# Designing a minibinder against a bacterial glyoxalase

The target is a glyoxalase from Pseudomonadota, and the chain used here may be one domain of the protein.

Target sequence: MSQIQPVPEGYTGAIPYLTIKNAADAIEFYQKAFGAELVLRMDMPSGAVMHAEMRVGSALFMLSEQSDDWGTKSPQMLNGTPVSIMIYVPDVDALVEQAVTAGATLSMPVADQFYGDRMGCLQDPFGHNWMFSTHVEDVSEQEMSRRAEELFGQ

The site spans strands and adjoining loops. The target's strands present L38, V39, L40, M42 and M50 among polar residues such as R41 and D43, while its loops supply M44, P45, D69 and W70.

The starting binder has 67 residues and three helices: GKSEAELWEEFARDFEEKWGFSTEEVMAKGVELNKGIPPEKSTEQLERIARRIMERPFRLWVRVNYQ

Here is the predicted structure of the unmutated complex.
Amino acid sequence: MSQIQPVPEGYTGAIPYLTIKNAADAIEFYQKAFGAELVLRMDMPSGAVMHAEMRVGSALFMLSEQSDDWGTKSPQMLNGTPVSIMIYVPDVDALVEQAVTAGATLSMPVADQFYGDRMGCLQDPFGHNWMFSTHVEDVSEQEMSRRAEELFGQ
Amino acid sequence: GKSEAELWEEFARDFEEKWGFSTEEVMAKGVELNKGIPPEKSTEQLERIARRIMERPFRLWVRVNYQ
Repeated sequence: MSQIQPVPEGYTGAIPYLTIKNAADAIEFYQKAFGAELVLRMDMPSGAVMHAEMRVGSALFMLSEQSDDWGTKSPQMLNGTPVSIMIYVPDVDALVEQAVTAGATLSMPVADQFYGDRMGCLQDPFGHNWMFSTHVEDVSEQEMSRRAEELFGQ
Repeated sequence: GKSEAELWEEFARDFEEKWGFSTEEVMAKGVELNKGIPPEKSTEQLERIARRIMERPFRLWVRVNYQ
């Protein structure tokens, strides 16, 4: 007799659920742009994505087609979204270059931040926002305070 | 009033009439789309997922039709 797992393996933490106009195209985009792997896909016979799950590295996210019947709206319908999804990746330079080549818009160029991360920000063609980082330096709290003072202090 | 099961049956008929396909067709497509994608999913797992996804439109439909 198997035991129920209230939190299924692989479904830990907060999982973003994206509503997307043309979600089938978005799946292909995320595969090309981010190297995302498809985990699960359920479609309406019409071809509209009813539910899909994808993973970038270990970061799981879910998505579905926008739908009046489900009461869900895309960033395009809302003229924006308040959320950015942040993922640490092994090589942010390579990922951002690949994503822009696939059609993402660079909203913040890849650069080293004072706190030891190298980060870039993108908007995807479907209106969702992404932040990708590679941790490149362990910065002590004392050094971080010193750097912050140099950058923002008087 | 009607049981939840009776409401689901009515919703499923209206859904099929509106969209031109049945829940069985959704499941068959789901099995095909997930072939070769790890981890392997049983038909029962896919049915549970489909039911969960349908819960929101079902509740909206109930509100519109049975307020």

All structures and outcomes here are computed predictions, with no affinity measurements behind them. Each candidate is made from, and compared with, the best design so far, called the reference.

## L46H+R56K

Problem: Could L46H+R56K give the binder a tighter hold on the target?

Solution: No, a far looser hold is predicted. In helix 3, binder L46 grazes target L40 and M42, and binder R56 hydrogen-bonds to the backbone of target W70 and G71. The candidate cannot be placed reliably. A polar histidine beside hydrophobic residues, the loss of arginine's hydrogen bonds, or both could be responsible.

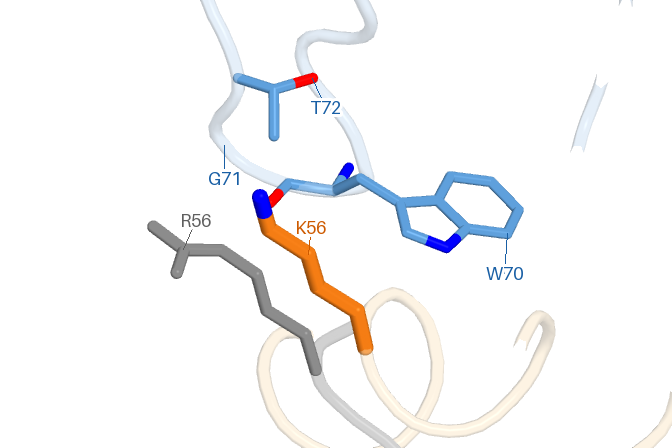
R56K is overlaid on the reference pose near target W70, G71 and T72, with the old side chain gray, the new one orange and target residues blue. Dashes in these pictures mark polar contacts in a single prediction; the text counts only contacts that most of the models share.

## M27Y

Problem: Quick sanity check on M27Y: gain, loss, or wash?

Solution: A predicted wash. Binder M27, in helix 2, only brushes target M42, and tyrosine finds no lasting contact, so there seems little to lose. The reference keeps methionine.

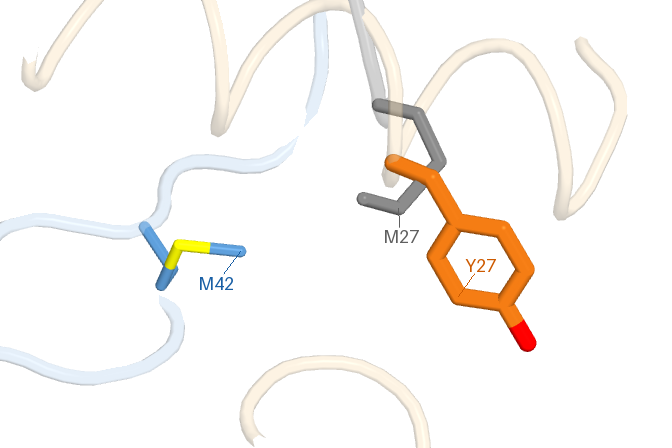
M27Y is shown beside target M42.

## K18L

Problem: Suppose K18L is introduced into the binder. What happens to its binding?

Solution: Little change is predicted. Helix 1 loses the salt bridge from K18 to target D69. New contacts may compensate: binder W19 meets target P45, binder A50 meets target M42, and binder R56 hydrogen-bonds to target Y17. The change is not kept.

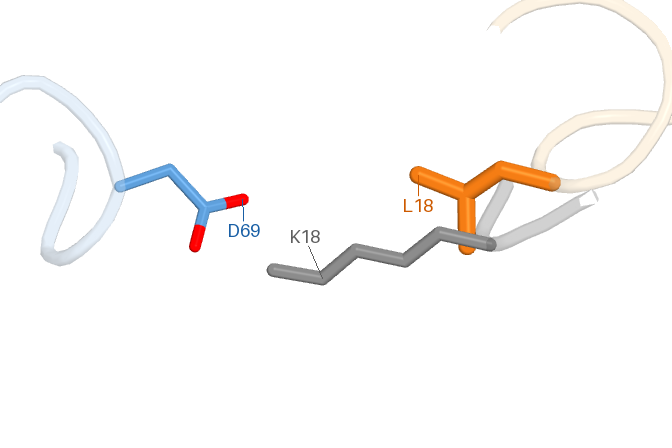
K18L is shown beside target D69.

## K29F

Problem: Could K29F tighten the binder's hold?

Solution: No, the modelled hold is far looser. Binder K29, in helix 2, lies against target D43, and with phenylalanine no dependable binding arrangement emerges. A bulky nonpolar ring may suit this acidic neighbour less well than a flexible, positive lysine.

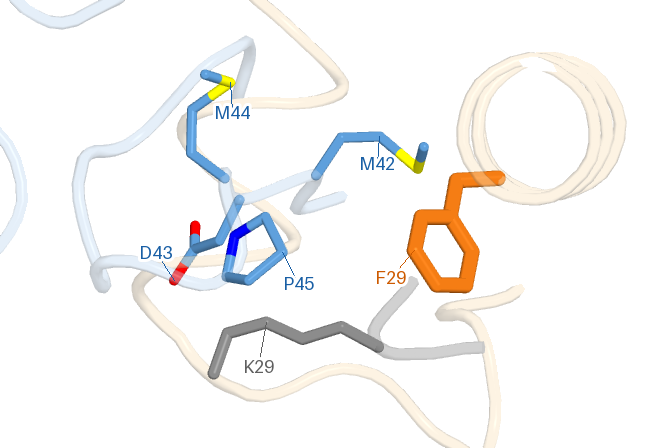
K29F is overlaid on the reference pose near target M42, D43, M44 and P45.

## L46K

Problem: Is L46K a gain, a loss, or a wash?

Solution: A large predicted loss. Binder L46 lightly touches target L40 and M42, and lysine leaves the binder's placement uncertain. As with histidine earlier, a polar group may disturb this hydrophobic patch or the binder's own core.

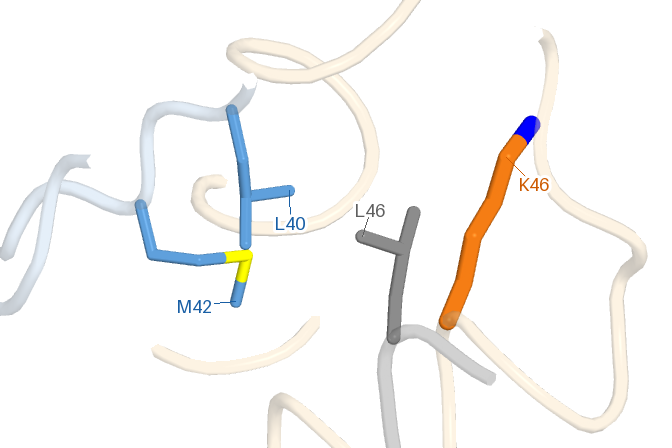
L46K is overlaid on the reference pose near target L40 and M42.

## G30E

Problem: Suppose the binder carries G30E. How does binding respond?

Solution: It is expected to weaken sharply. Binder G30, in helix 2, skims target R41 and M42, while the glutamate version has no trustworthy fit. Glycine may allow a close approach that leaves no room for a long, charged side chain.

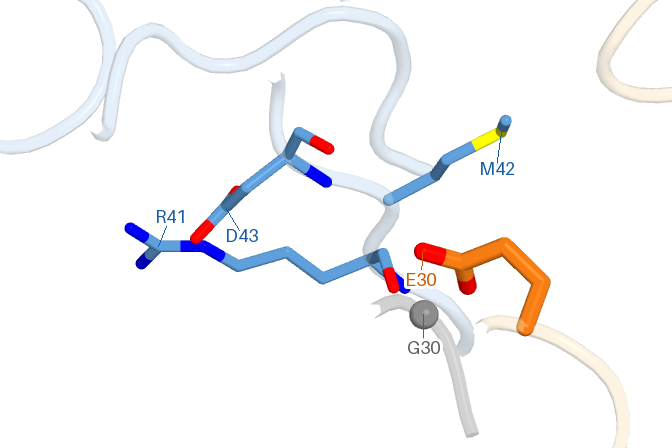
G30E is shown with target R41, M42 and D43.

## W19F+A50L

Problem: Could W19F+A50L give the binder a firmer grip?

Solution: Yes, a firmer grip is predicted. In helix 1, F19 keeps tryptophan's contacts with target M44 and D69. In helix 3, L50 rests against target M42, which alanine hardly reaches, and binder R52 gains a salt bridge to target E53. Fuller hydrophobic packing is a plausible reason, but neither change is tested alone. Both enter the reference.

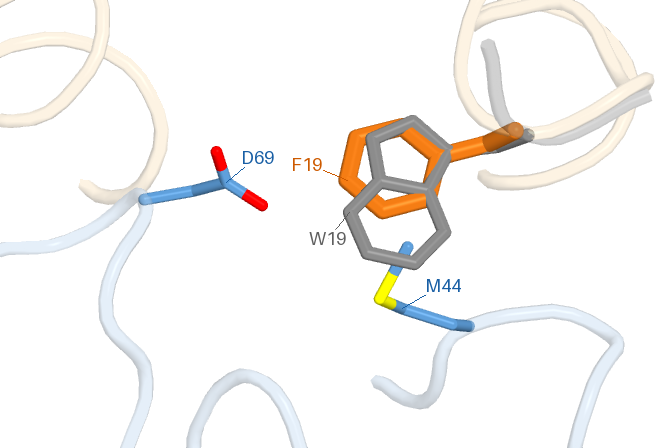
W19F is shown with target M44 and D69.

## F21W+R52N

Problem: Quick check on F21W+R52N: gain, loss, or wash?

Solution: A predicted loss. At binder loop position 21, tryptophan keeps target M44 and P45 and adds target M50, but N52 in helix 3 gives up the salt bridge to target E53. Binder K18 also loses its bridge to target D69, and binder F19 and K29 leave target M44. These losses may outweigh the added packing, though either change could be the cause.

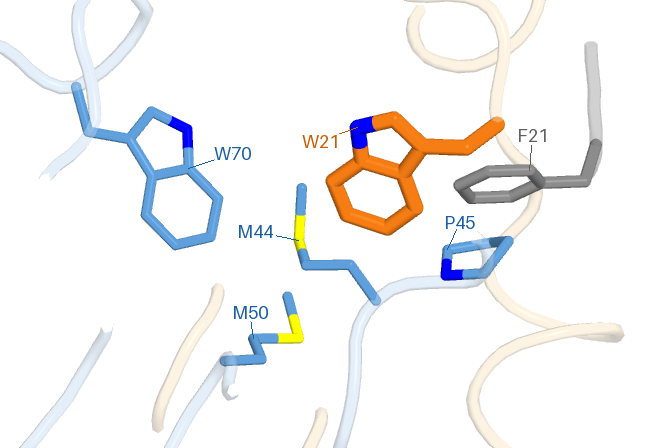
F21W is shown with target M44, P45, M50 and W70.

## K29I

Problem: Suppose K29I is introduced. What happens to binding?

Solution: It is predicted to weaken greatly. Binder K29 now lies along target D43, M44 and P45, and the isoleucine candidate has no reliable placement. Together with K29F, this suggests that bulky hydrophobic side chains fit poorly here.

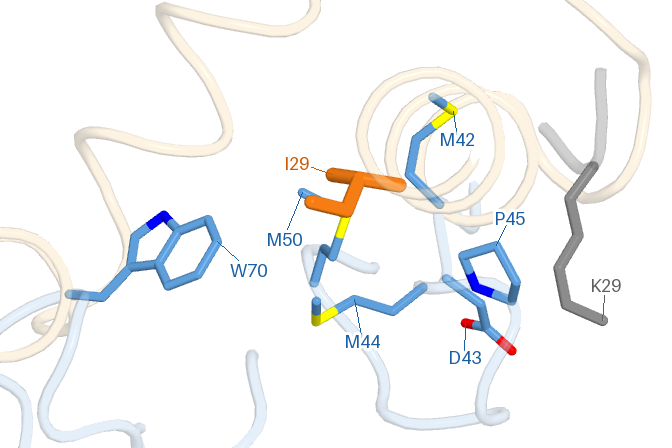
K29I is overlaid on the reference pose near target residues including D43, M44 and P45.

## P39Q

Problem: Could P39Q strengthen the hold on the target?

Solution: No, the computed hold is looser. Binder P39 just reaches target V39, and glutamine makes no stable contact. Binder P38 gains target E37, but hydrogen bonds from binder K41 to target V39 and binder I53 to target W70 disappear. Proline's rigidity may help shape its loop.

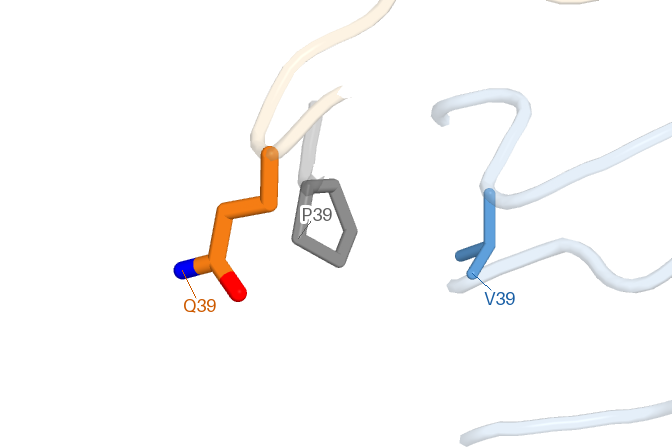
P39Q is shown beside target V39.

## F21E

Problem: Does F21E come out as a gain, a loss, or a wash?

Solution: A predicted gain. Binder F21 touches target M44 and P45, whereas glutamate keeps only P45. The binder shifts: its F15 gains target M50 and its F19 gains target P45 and W70, while its V26 leaves target M50 and its K29 leaves target D43 and M44. Removing the loop's ring may let helix 1 seat better. E21 joins the reference.

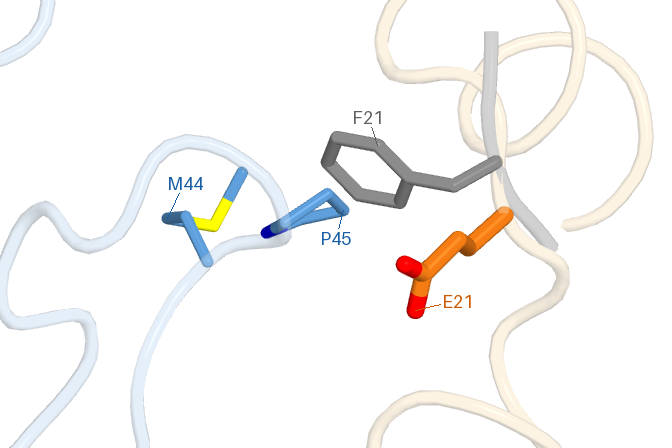
F21E is shown with target M44 and P45.

## N34V+R56G

Problem: Suppose N34V+R56G is introduced. How does binding fare?

Solution: Much weaker binding is expected. Binder N34, in helix 2, touches target L40 and hydrogen-bonds to the backbone of target R41, while binder R56 now leans on target Y17. The candidate finds no convincing fit. Valine's side chain cannot hydrogen-bond and glycine has none to pack, so either change may matter.

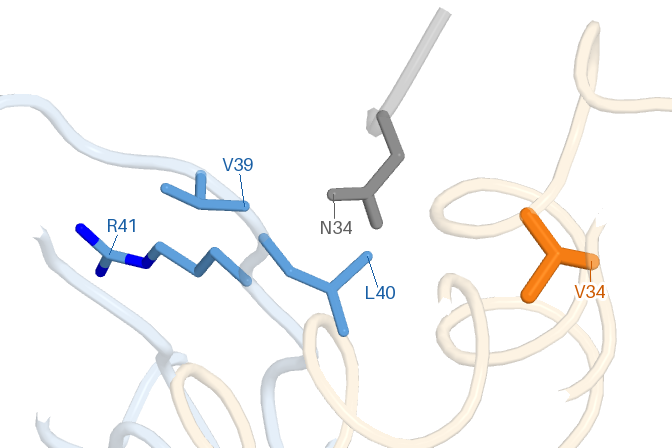
N34V is overlaid on the reference pose near target V39, L40 and R41.

## N34Q

Problem: Could N34Q give a tighter hold?

Solution: No, the predicted hold is far looser. Glutamine keeps the amide with which binder N34 can meet the backbone of target R41, yet the complex is no longer modelled with confidence. Its extra carbon probably puts that amide out of position.

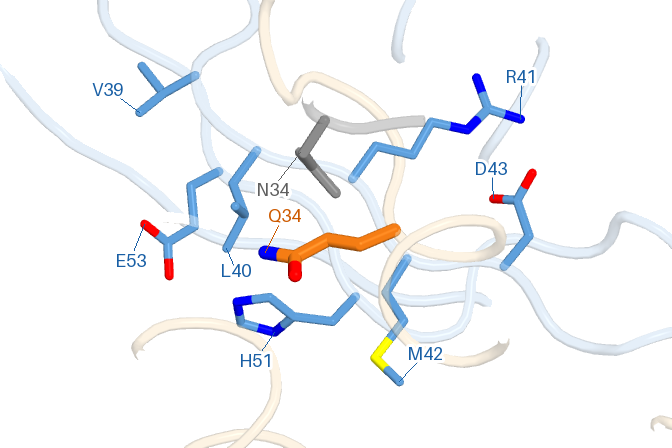
N34Q is overlaid on the reference pose near target residues including V39, L40 and R41.

## L50M

Problem: Quick sanity check on L50M: gain, loss, or wash?

Solution: A computed gain. Leucine and methionine at binder position 50 both sit against target M42, and binder M54 loses its contact with that residue. The contacts do not explain the gain, though a flexible, unbranched chain may fit more comfortably. The reference takes on L50M.

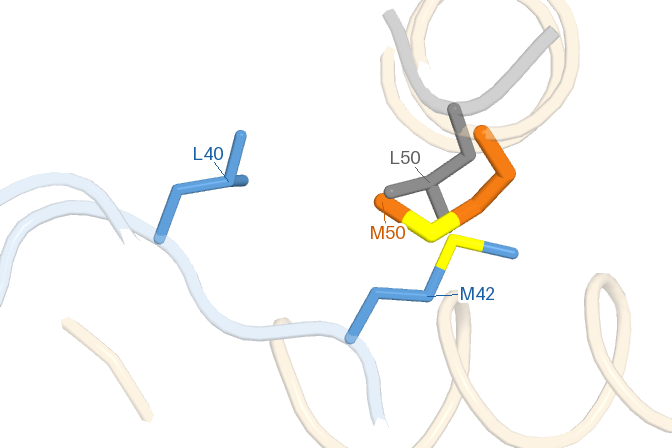
L50M is shown with target L40 and M42.

## F15Y

Problem: Suppose the binder takes F15Y. What happens to its binding?

Solution: It is predicted to weaken greatly. Binder F15, in helix 1, nestles among target M44, M50 and W70. Tyrosine keeps these and adds target P45, while binder L60 loses target T72. The new hydroxyl may be costly in such nonpolar surroundings.

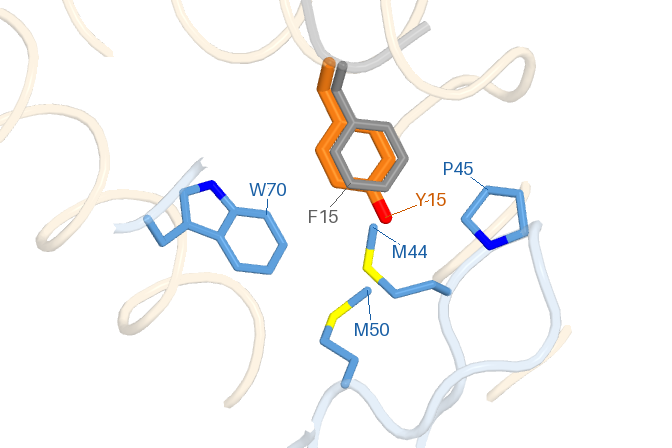
F15Y is shown with target M44, P45, M50 and W70.

## F15Y+T23V

Problem: Could F15Y+T23V tighten the grip?

Solution: No, the modelled grip is far looser. Binder Y15 trades target M50 for P45, and binder L60 again loses target T72. Position 23, in helix 2, has no persistent target contact as either threonine or valine, and T23V offers no evident rescue.

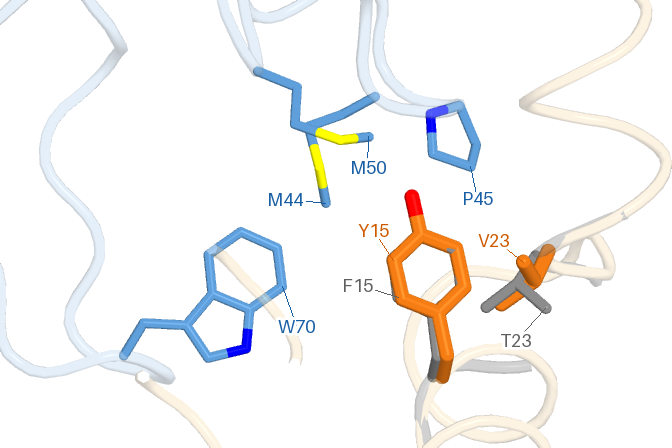
The F15Y+T23V candidate is shown near target M44, P45, M50 and W70.

## I37Q

Problem: Is I37Q a gain, a loss, or a wash?

Solution: A predicted loss. Binder loop residue I37 presses against target L38 and V39, which glutamine only grazes. A polar amide is probably a poorer match for these hydrophobic strand residues.

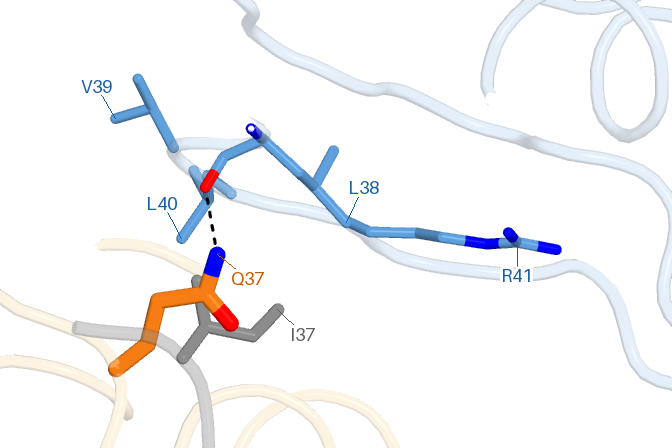
I37Q is shown with target L38, V39, L40 and R41.

## F15Y+E16K

Problem: Suppose F15Y+E16K is introduced. How does binding respond?

Solution: It is expected to weaken. Binder Y15 touches target M44 and P45 but leaves M50 and W70. Binder W61 and V64 also lose target W70, and binder L60 loses target T72. Position 16, in helix 1, makes no lasting target contact either way, so the contacts do not explain why the loss is milder than with F15Y alone.

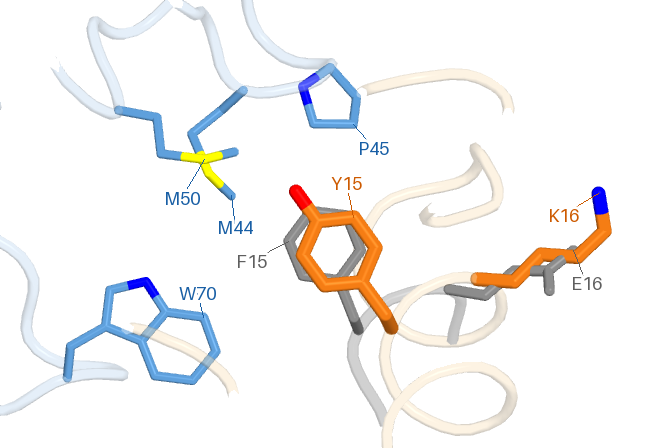
The F15Y+E16K candidate is shown near target M44, P45, M50 and W70.

## What does this target want from a binder?

The best design carries W19F+F21E+A50M, with position 50 reached by way of leucine. It is predicted to bind far better than the start, and its interface is modelled with confidence.

Final sequence: GKSEAELWEEFARDFEEKFGESTEEVMAKGVELNKGIPPEKSTEQLERIMRRIMERPFRLWVRVNYQ

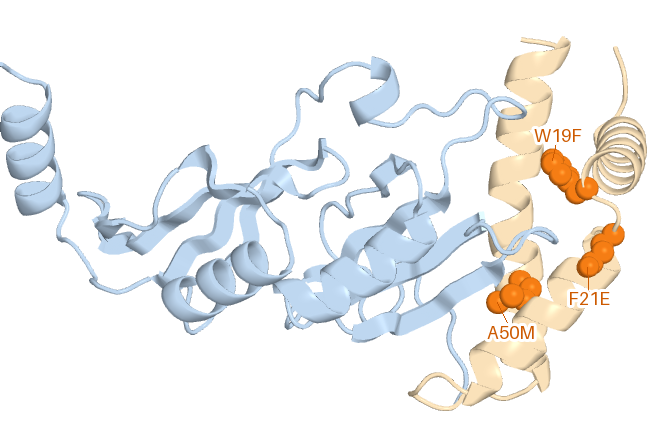
The whole final complex shows the target in pale blue and the binder in pale orange, with side chains that differ from the start as orange spheres.

The predictions favor a largely hydrophobic face. Binder F15 and F19 together cover target M44, P45, M50 and W70, and binder P57, L60, W61 and V64 also gather around target W70. Along the strands, binder I37 meets target L38 and V39, and binder I49 and I53 meet target L40. Against target M42, methionine is favored over leucine at binder position 50.

Elsewhere in the binder, they favor asparagine at 34 for its hydrogen bond to the target backbone, glutamate over phenylalanine at 21, and keeping G30, P39 and L46 despite their light contacts. The K18 salt bridge appears dispensable, while R52 and R56 are changed only in pairs, so their value is unresolved.

The predictions argue against tyrosine at binder position 15, glutamate at 30, glutamine at 34, 37 or 39, and polar side chains at 46. Bulky hydrophobic residues at 29 also fare badly, though they are tested only before the binder shifts.